Student: What is the target, and where does the binder sit?

Tutor: It is prefoldin subunit alpha, part of a chaperone that captures unfolded proteins. The site combines a helical face, mixing leucines with polar and acidic residues, and neighboring strands with a hydrophobic patch.

Student: Here is the target sequence: MEEKQVELRNLTNEIEQLQNQANVHNQNLELLTLSVQEMRQTVETLEELKSTEPGREILLPLGTGSFIKSTLKKNDRVIIGVGAGFSIEKEVDEAKAIVDKRIQETDTALQQTRERLAEISGRLEDITPRWQNLYRELSEGQAGTI

And the starting minibinder, with an opening loop and two helices: GLILFLDEGFTPELLEAFRAMMEARDRFRAALRSGDGDIREAAREYRQAMQNFQRVYREARRSR

Backbone model:
């Protein structure tokens, strides 16, 4: 009786902690997935830049659906961020390789996040039936109710 | 982000997809600053808008 009340409290606390951890990992999963997608768009834009001749008319977004017309000056080098607020000029193929490597690293972090979520889900599946049985038994106030 | 808009192939569909993506990005960035639980939904919406933009963008390139 008193032991079952303590067990129910302990399982309730564990379920709450696991749910909180899962929420954090789900948020991280969403952010990493979005980051990969942004980087893939960057790779596609770098490919298009390589195939666009200098002198081509381009549109630069101003915001709110407004654009200005401009002219592509150079198509062979870009300025790319390398972390900590620094940027460096690179040939387009080098910039692509840098972004591809970041995609690979982010995919690894995605997999690790999925694995942690799977572990949390497995633990929740393991303990939730016991929690439910204890809750029912103690709520009904009768020994031996399952 | 890095989007190359060519004057040829610029269509109302491409503009609308770009607008939707930017609005979703702005909502996502606002959710990050506030730190509330809407971050996951805002990220999902931005991802979906970006996928739609990428589809429309590729279609516009092929048709030019």
């Amino acid at each position: 009786m008193e032991e079952k009340q303590v067990e129910l409290r302990n399982l309730t606390n564990e379920i709450e902690q696991l749910q909180n951890q899962a929420n954090v990992h789900n948020q991280n999963l969403e952010l990493l997935t979005l980051s990969v997608q942004e980087m893939r768009q960057t790779v596609e834009t770098l490919e298009e830049l390589k195939s666009t001749e200098p002198g081509r008319e381009i549109l630069l977004p101003l915001g709110t659906g407004s654009f200005i017309k401009s002219t592509l000056k150079k198509n062979d080098r870009v300025i790319i961020g390398v972390g900590a607020g620094f940027s460096i000029e690179k040939e387009v193929d080098e910039a692509k390789a840098i972004v591809d490597k970041r995609i690979q690293e982010t995919d690894t972090a995605l997999q690790q996040t999925r694995e942690r979520l799977a572990e949390i889900s497995g633990r929740l599946e393991d303990i939730t039936p016991r929690w439910q049985n204890l809750y029912r038994e103690l709520s009904e106030g009768q020994a031996g109710t399952i | 982000g890095l989007i190359l808009f060519l004057d040829e192939g610029f269509t109302p569909e491409l503009l609308e997809a770009f607008r939707a993506m930017m609005e979703a990005r702005d909502r996502f960035r606002a959710a990050l600053r506030s730190g509330d639980g809407d971050i996951r939904e805002a990220a999902r919406e931005y991802r979906q808008a970006m996928q739609n933009f990428q589809r429309v963008y590729r279609e516009a390139r092929r048709s030019r």

Tutor: All structures and outcomes here are predictions, based on modeled interfaces rather than measurements. The starting design is our baseline until a mutant outranks it.

Student: In the binder's second helix, Arg47 lies against target Thr33 and Gln37, with a backbone hydrogen bond to Gln37. What does Arg47Met do?

Tutor: It ranks lower, and the model cannot place it reliably. Methionine is long but uncharged, so arginine's polar end may matter.

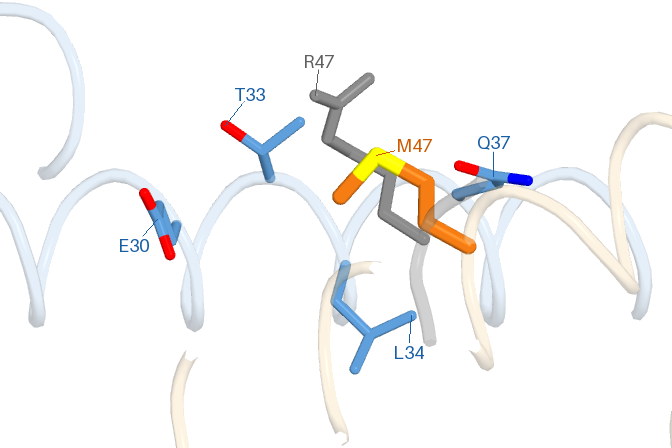
Arg47Met near target Thr33 and Gln37, with the old side chain gray, the new one orange and target residues blue. The close-ups each come from a single predicted structure, whose polar contacts are dashed; the description keeps to bonds found in a majority of the models.

Student: On that helix, Tyr46 contacts target Leu34 and hydrogen-bonds to Glu38. How about Tyr46Asn?

Tutor: The rank is about the same. Asparagine keeps Leu34 but loses Glu38, and the binder shifts. New contacts from its opening loop may compensate.

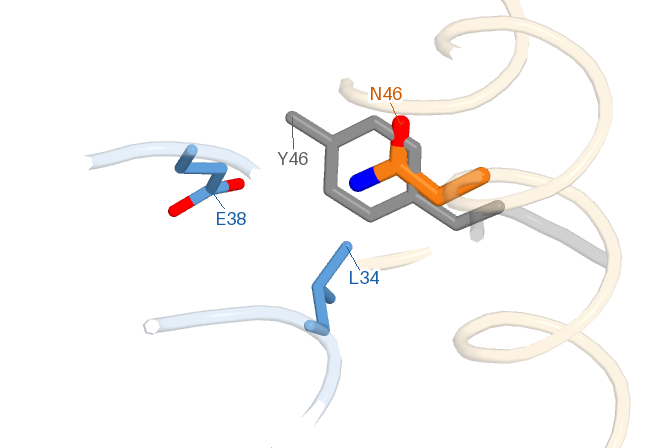
Tyr46Asn beside target Leu34 and Glu38.

Student: Further along, Arg61 rests on target Glu48. And Arg61Asn?

Tutor: Predicted binding hardly changes. Asparagine only grazes Glu48, suggesting that the original contact contributes little.

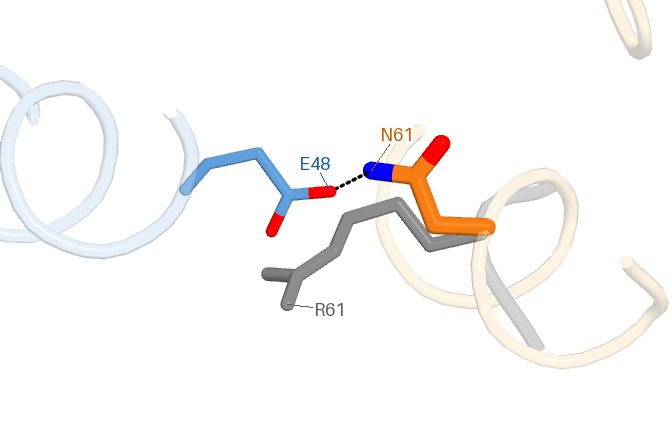
Arg61Asn near target Glu48.

Student: What about Arg47Ser, at the position touching target Thr33 and Gln37?

Tutor: It is predicted to impair binding, and no dependable pose emerges. Like methionine, serine lacks arginine's charge and long hydrogen-bonding reach, which may explain both results.

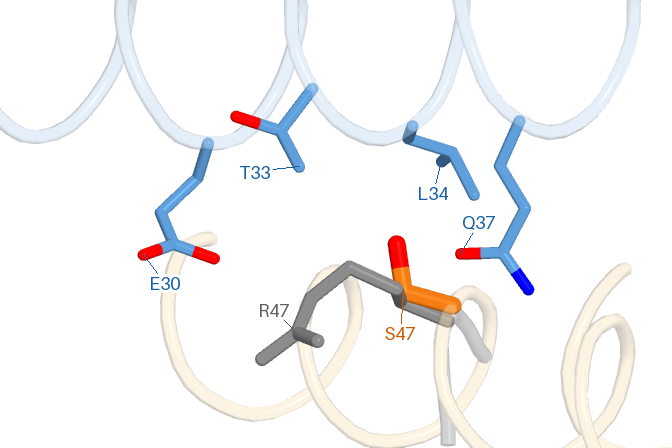
Arg47Ser, overlaid on the baseline pose, near target Thr33 and Gln37.

Student: In the binder's opening loop, Leu4 nestles against target Glu48, Leu49 and Ile58. What happens with Leu4Asn?

Tutor: That mutant ranks lower, its placement uncertain. A polar amide probably suits this largely greasy spot poorly.

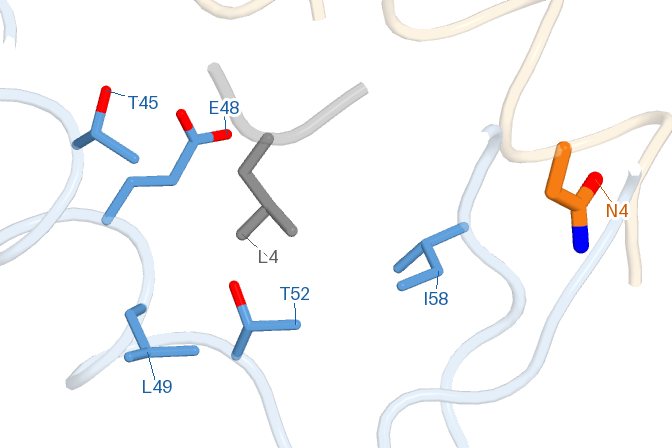
Leu4Asn, overlaid on the baseline pose, near target Glu48, Leu49 and Ile58.

Student: Ala43, in the binder's second helix, just brushes target Glu30 and Leu34. What about Ala43Arg?

Tutor: It ranks about level. Arginine reaches target Leu31 and Leu34 and forms a salt bridge with Glu30. The pose also shifts, with binder Leu4 replacing Phe5 as backbone partner to target Leu59, so gains and losses may cancel.

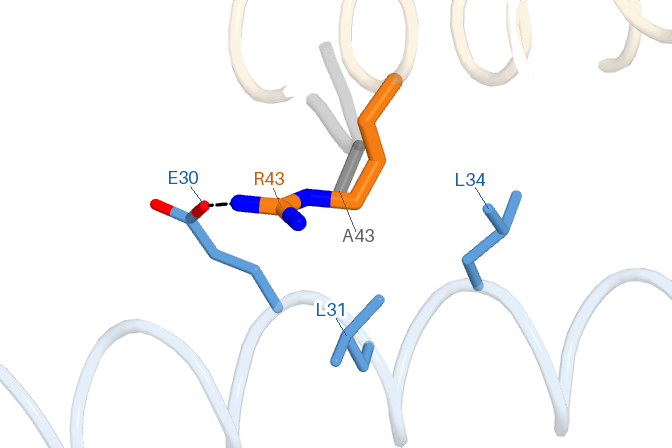
Ala43Arg beside target Glu30, Leu31 and Leu34.

Student: Suppose we combine Phe5Tyr, Phe28His and Ala43Glu. Binder Phe5 contacts target Leu59, Pro61 and Phe67; Phe28, in the first helix, contacts Leu31 and Leu34; Ala43 skims Glu30 and Leu34.

Tutor: Together they are predicted to impair binding, leaving no trustworthy pose. They add polarity at hydrophobic contacts and an acid near target Glu30, but no single mutation can be blamed.

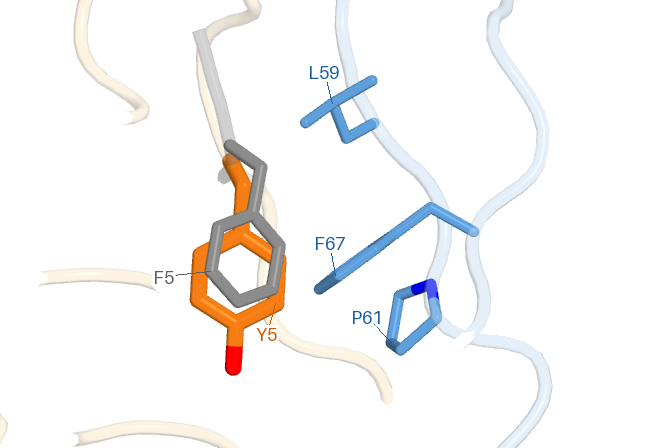
Phe5Tyr near target Leu59, Pro61 and Phe67.

Student: Phe18, in the binder's first helix, leans on target Pro61 and Phe67. How does Phe18Gly fare?

Tutor: It ranks lower, with no clear placement. Glycine removes the ring covering that patch and may also loosen the helix.

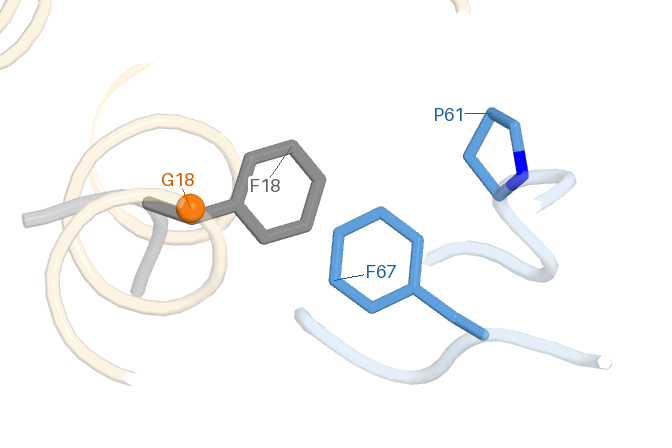
Phe18Gly near target Pro61 and Phe67.

Student: And Phe5Lys alone? Besides touching target Leu59, Pro61 and Phe67, Phe5 pairs its backbone with Leu59.

Tutor: The prediction is impaired binding and an unresolved pose. Lysine can still make backbone hydrogen bonds, so putting a charge on a hydrophobic surface is the likelier problem.

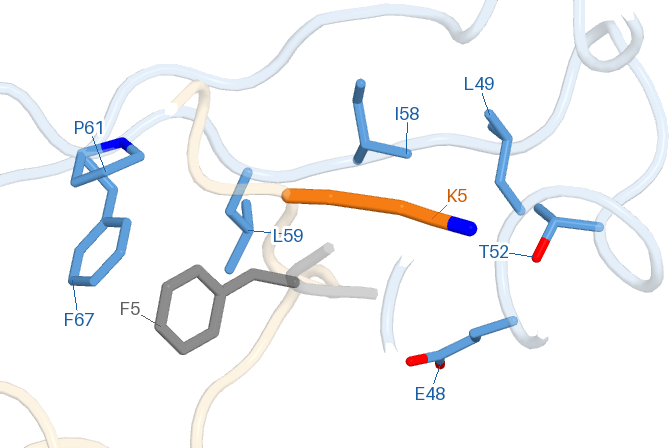
Phe5Lys, overlaid on the baseline pose, near target Leu59, Pro61 and Phe67.

Student: What about Phe10Tyr, Leu15Gly and Leu32Ile together? The binder's loop residue Phe10 touches target Leu59 and Phe67. In its first helix, Leu15 touches Phe67 and Leu32 grazes Leu31.

Tutor: This mutant ranks lower and cannot be positioned with confidence. Disturbed packing around target Phe67 is plausible, though the mutations' effects are inseparable.

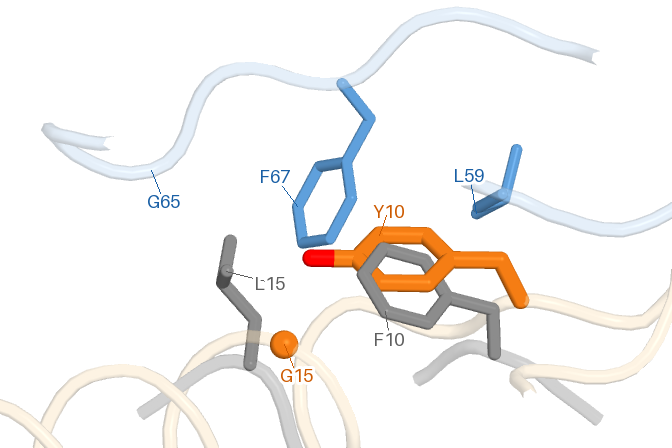
Phe10Tyr and Leu15Gly near target Leu59 and Phe67.

Student: Arg19, also in that helix, has no consistent target contact. What does Arg19Asn do?

Tutor: It leaves the rank much as it is. Asparagine only brushes target Gly65 and Phe67, probably too lightly to matter.

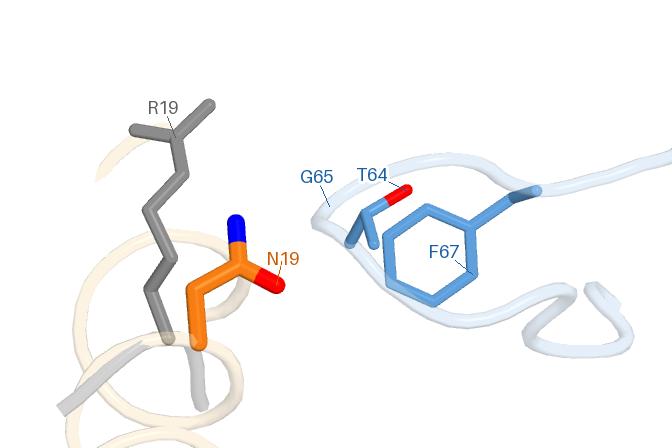
Arg19Asn near target Gly65 and Phe67.

Student: In the opening loop, binder Leu2 sits on target Thr45, with a backbone hydrogen bond to it. What about Leu2Gly?

Tutor: It ranks far higher and becomes the baseline. Glycine merely skims target Leu59, Leu60 and Pro61, but the pose shifts. Binder Gly1 gains a backbone hydrogen bond to target Gln41, and Leu4 takes over from Phe5 in pairing with target Leu59. Glycine's flexibility may let the loop settle better. Ala43Arg produces the same partner swap without a gain, so the swap alone is not the explanation.

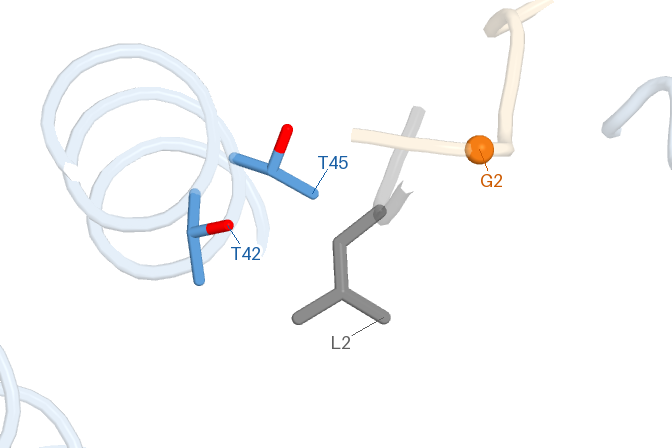
Leu2Gly near target Thr42 and Thr45.

Student: On this baseline, first-helix Asp26 lightly touches target Gly63 and Thr64. And Asp26Gln?

Tutor: Predicted binding is essentially unchanged. Glutamine just grazes Thr64, so the charge seems unimportant at this edge.

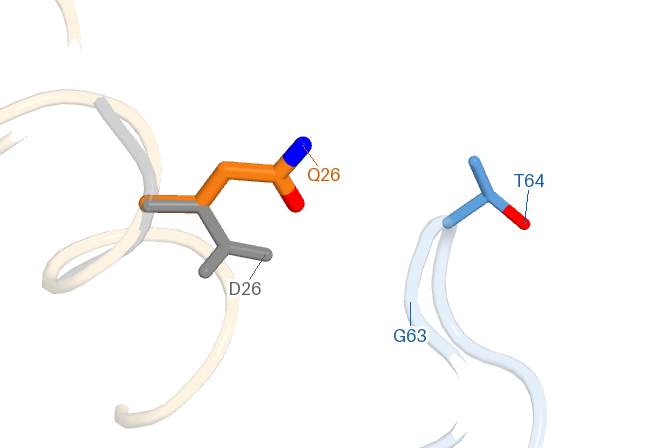
Asp26Gln near target Gly63 and Thr64.

Student: Consider Ile39Ala, Arg40Phe and Arg47Gln in the binder's second helix. Ile39 brushes target Gln27 and Leu31; Arg40 contacts Asn26 and Gln27 and salt-bridges to Glu30; Arg47 contacts Thr33, Leu34 and Gln37.

Tutor: The combination ranks far lower. Ala39 has no lasting contact, Phe40 meets target Gln27 and Leu31, and Gln47 has a backbone hydrogen bond to Gln37 but loses arginine's packing. The other Arg47 mutants make that position a suspect, without proving it.

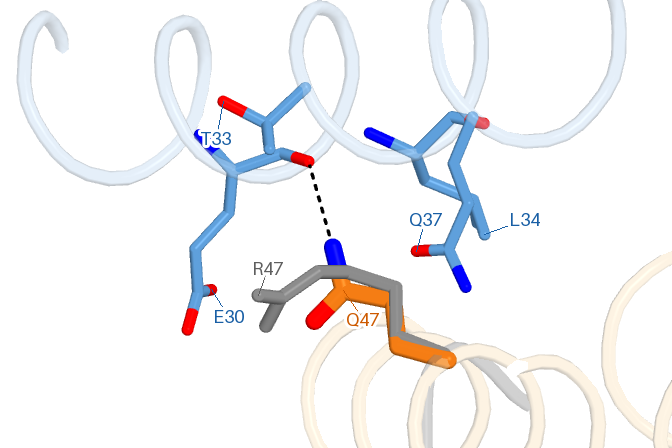
Arg47Gln near target Thr33, Leu34 and Gln37.

Student: What about Arg40Phe alone, replacing the arginine by target Asn26, Gln27 and Glu30?

Tutor: It is predicted to improve binding and joins the baseline. The ring lies on target Gln27 and Leu31, and that hydrophobic contact apparently outweighs the Glu30 salt bridges lost from binder positions 40 and 44. The preceding drop therefore probably involves Ile39Ala, Arg47Gln or both.

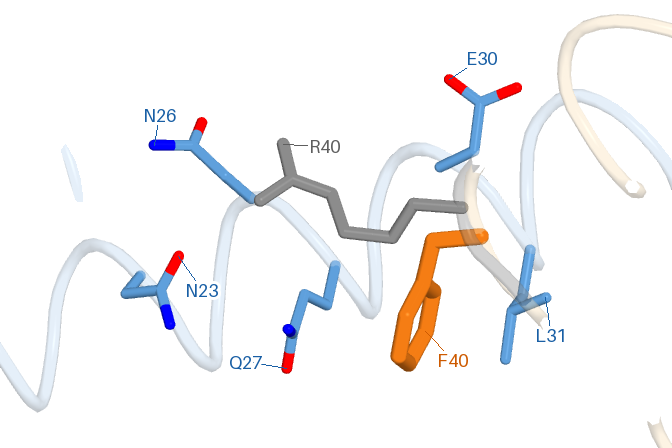
Arg40Phe beside target Gln27, Glu30 and Leu31.

Student: How about Gly9Ser, Gln54Arg and Arg61Lys? In the binder's second helix, Gln54 touches target Gln41, while Arg61 now lacks a stable contact, as does Gly9 in the loop.

Tutor: This mutant ranks higher, so all three carry forward. Arg54 forms a salt bridge with target Glu44, and Lys61 with Glu48; Ser9 makes no regular contact. Matching the acidic face probably helps, but no mutation can be credited individually.

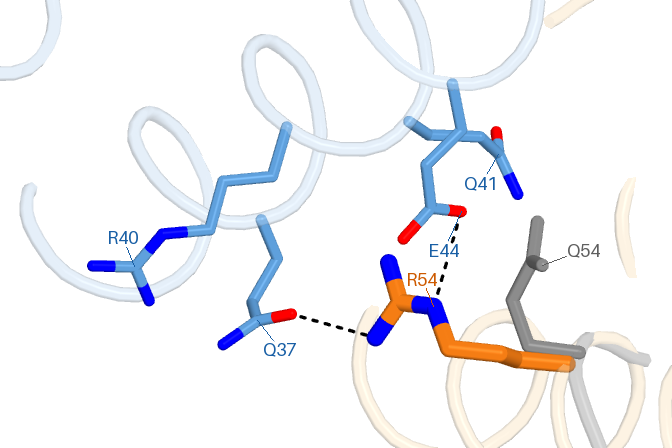
Gln54Arg near target Gln41 and Glu44.

Student: Binder Leu32 now has no persistent target contact. What does Leu32Tyr do?

Tutor: The rank barely moves. Tyrosine finds no partner either, which probably explains why.

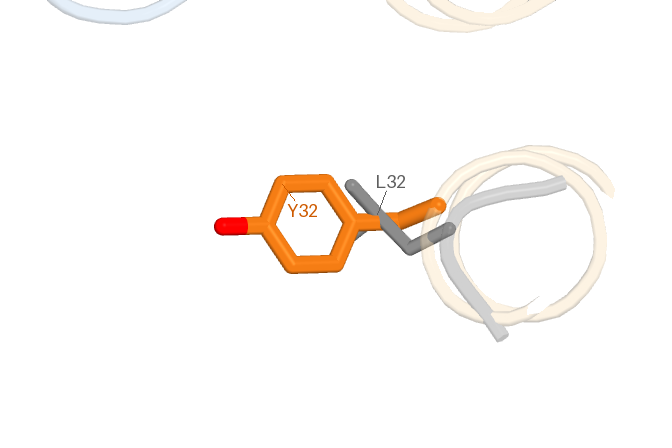
Leu32Tyr, with no target residue close enough to draw.

Student: Second-helix Tyr57 hydrogen-bonds to target Glu48. And Tyr57Lys?

Tutor: It ranks about the same, so tyrosine stays. Lysine forms a salt bridge with Glu48, seemingly trading one polar contact for a comparable one.

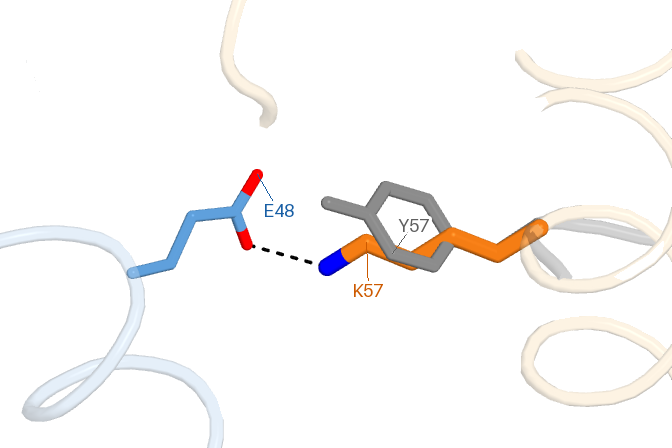
Tyr57Lys beside target Glu48.

Student: Which design is best overall?

Tutor: The one carrying Leu2Gly, Gly9Ser, Arg40Phe, Gln54Arg and Arg61Lys. It ranks far higher than the start, with a confidently modeled interface: GGILFLDESFTPELLEAFRAMMEARDRFRAALRSGDGDIFEAAREYRQAMQNFRRVYREAKRSR

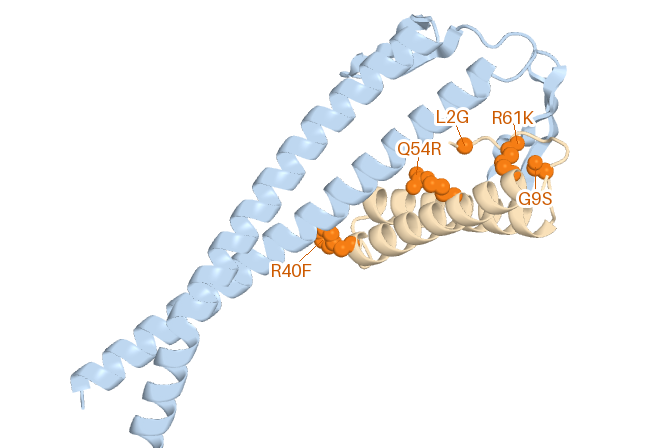
The final complex, with the target pale blue, the binder pale orange and side chains that differ from the start as orange spheres.

Student: What does this target want from a binder?

Tutor: The predictions favor a loop lying along the target's strand, with glycine at binder position 2 and hydrophobic side chains after it. In the final model, binder Leu4 and Leu6 pair their backbones with target Leu59 and Glu57, while Phe5 sits among target Thr45, Leu49, Ile58 and Leu72. Binder Phe18 covers target Phe67.

Along the target's helix, they favor phenylalanine at binder position 40 against target Leu31, and arginine at 47 by target Glu30, Thr33 and Gln37. Basic residues at binder 54 and 61, facing target Glu44 and Glu48, are favored as part of a combined change. Binder positions 19, 26, 32, 46 and 57 tolerate the substitutions tried.

They argue against polar or charged replacements for binder Leu4 and Phe5, stripping the ring from Phe18, and replacing Arg47, although that evidence comes mostly from the starting pose. An added salt bridge alone is no guarantee of better predicted binding.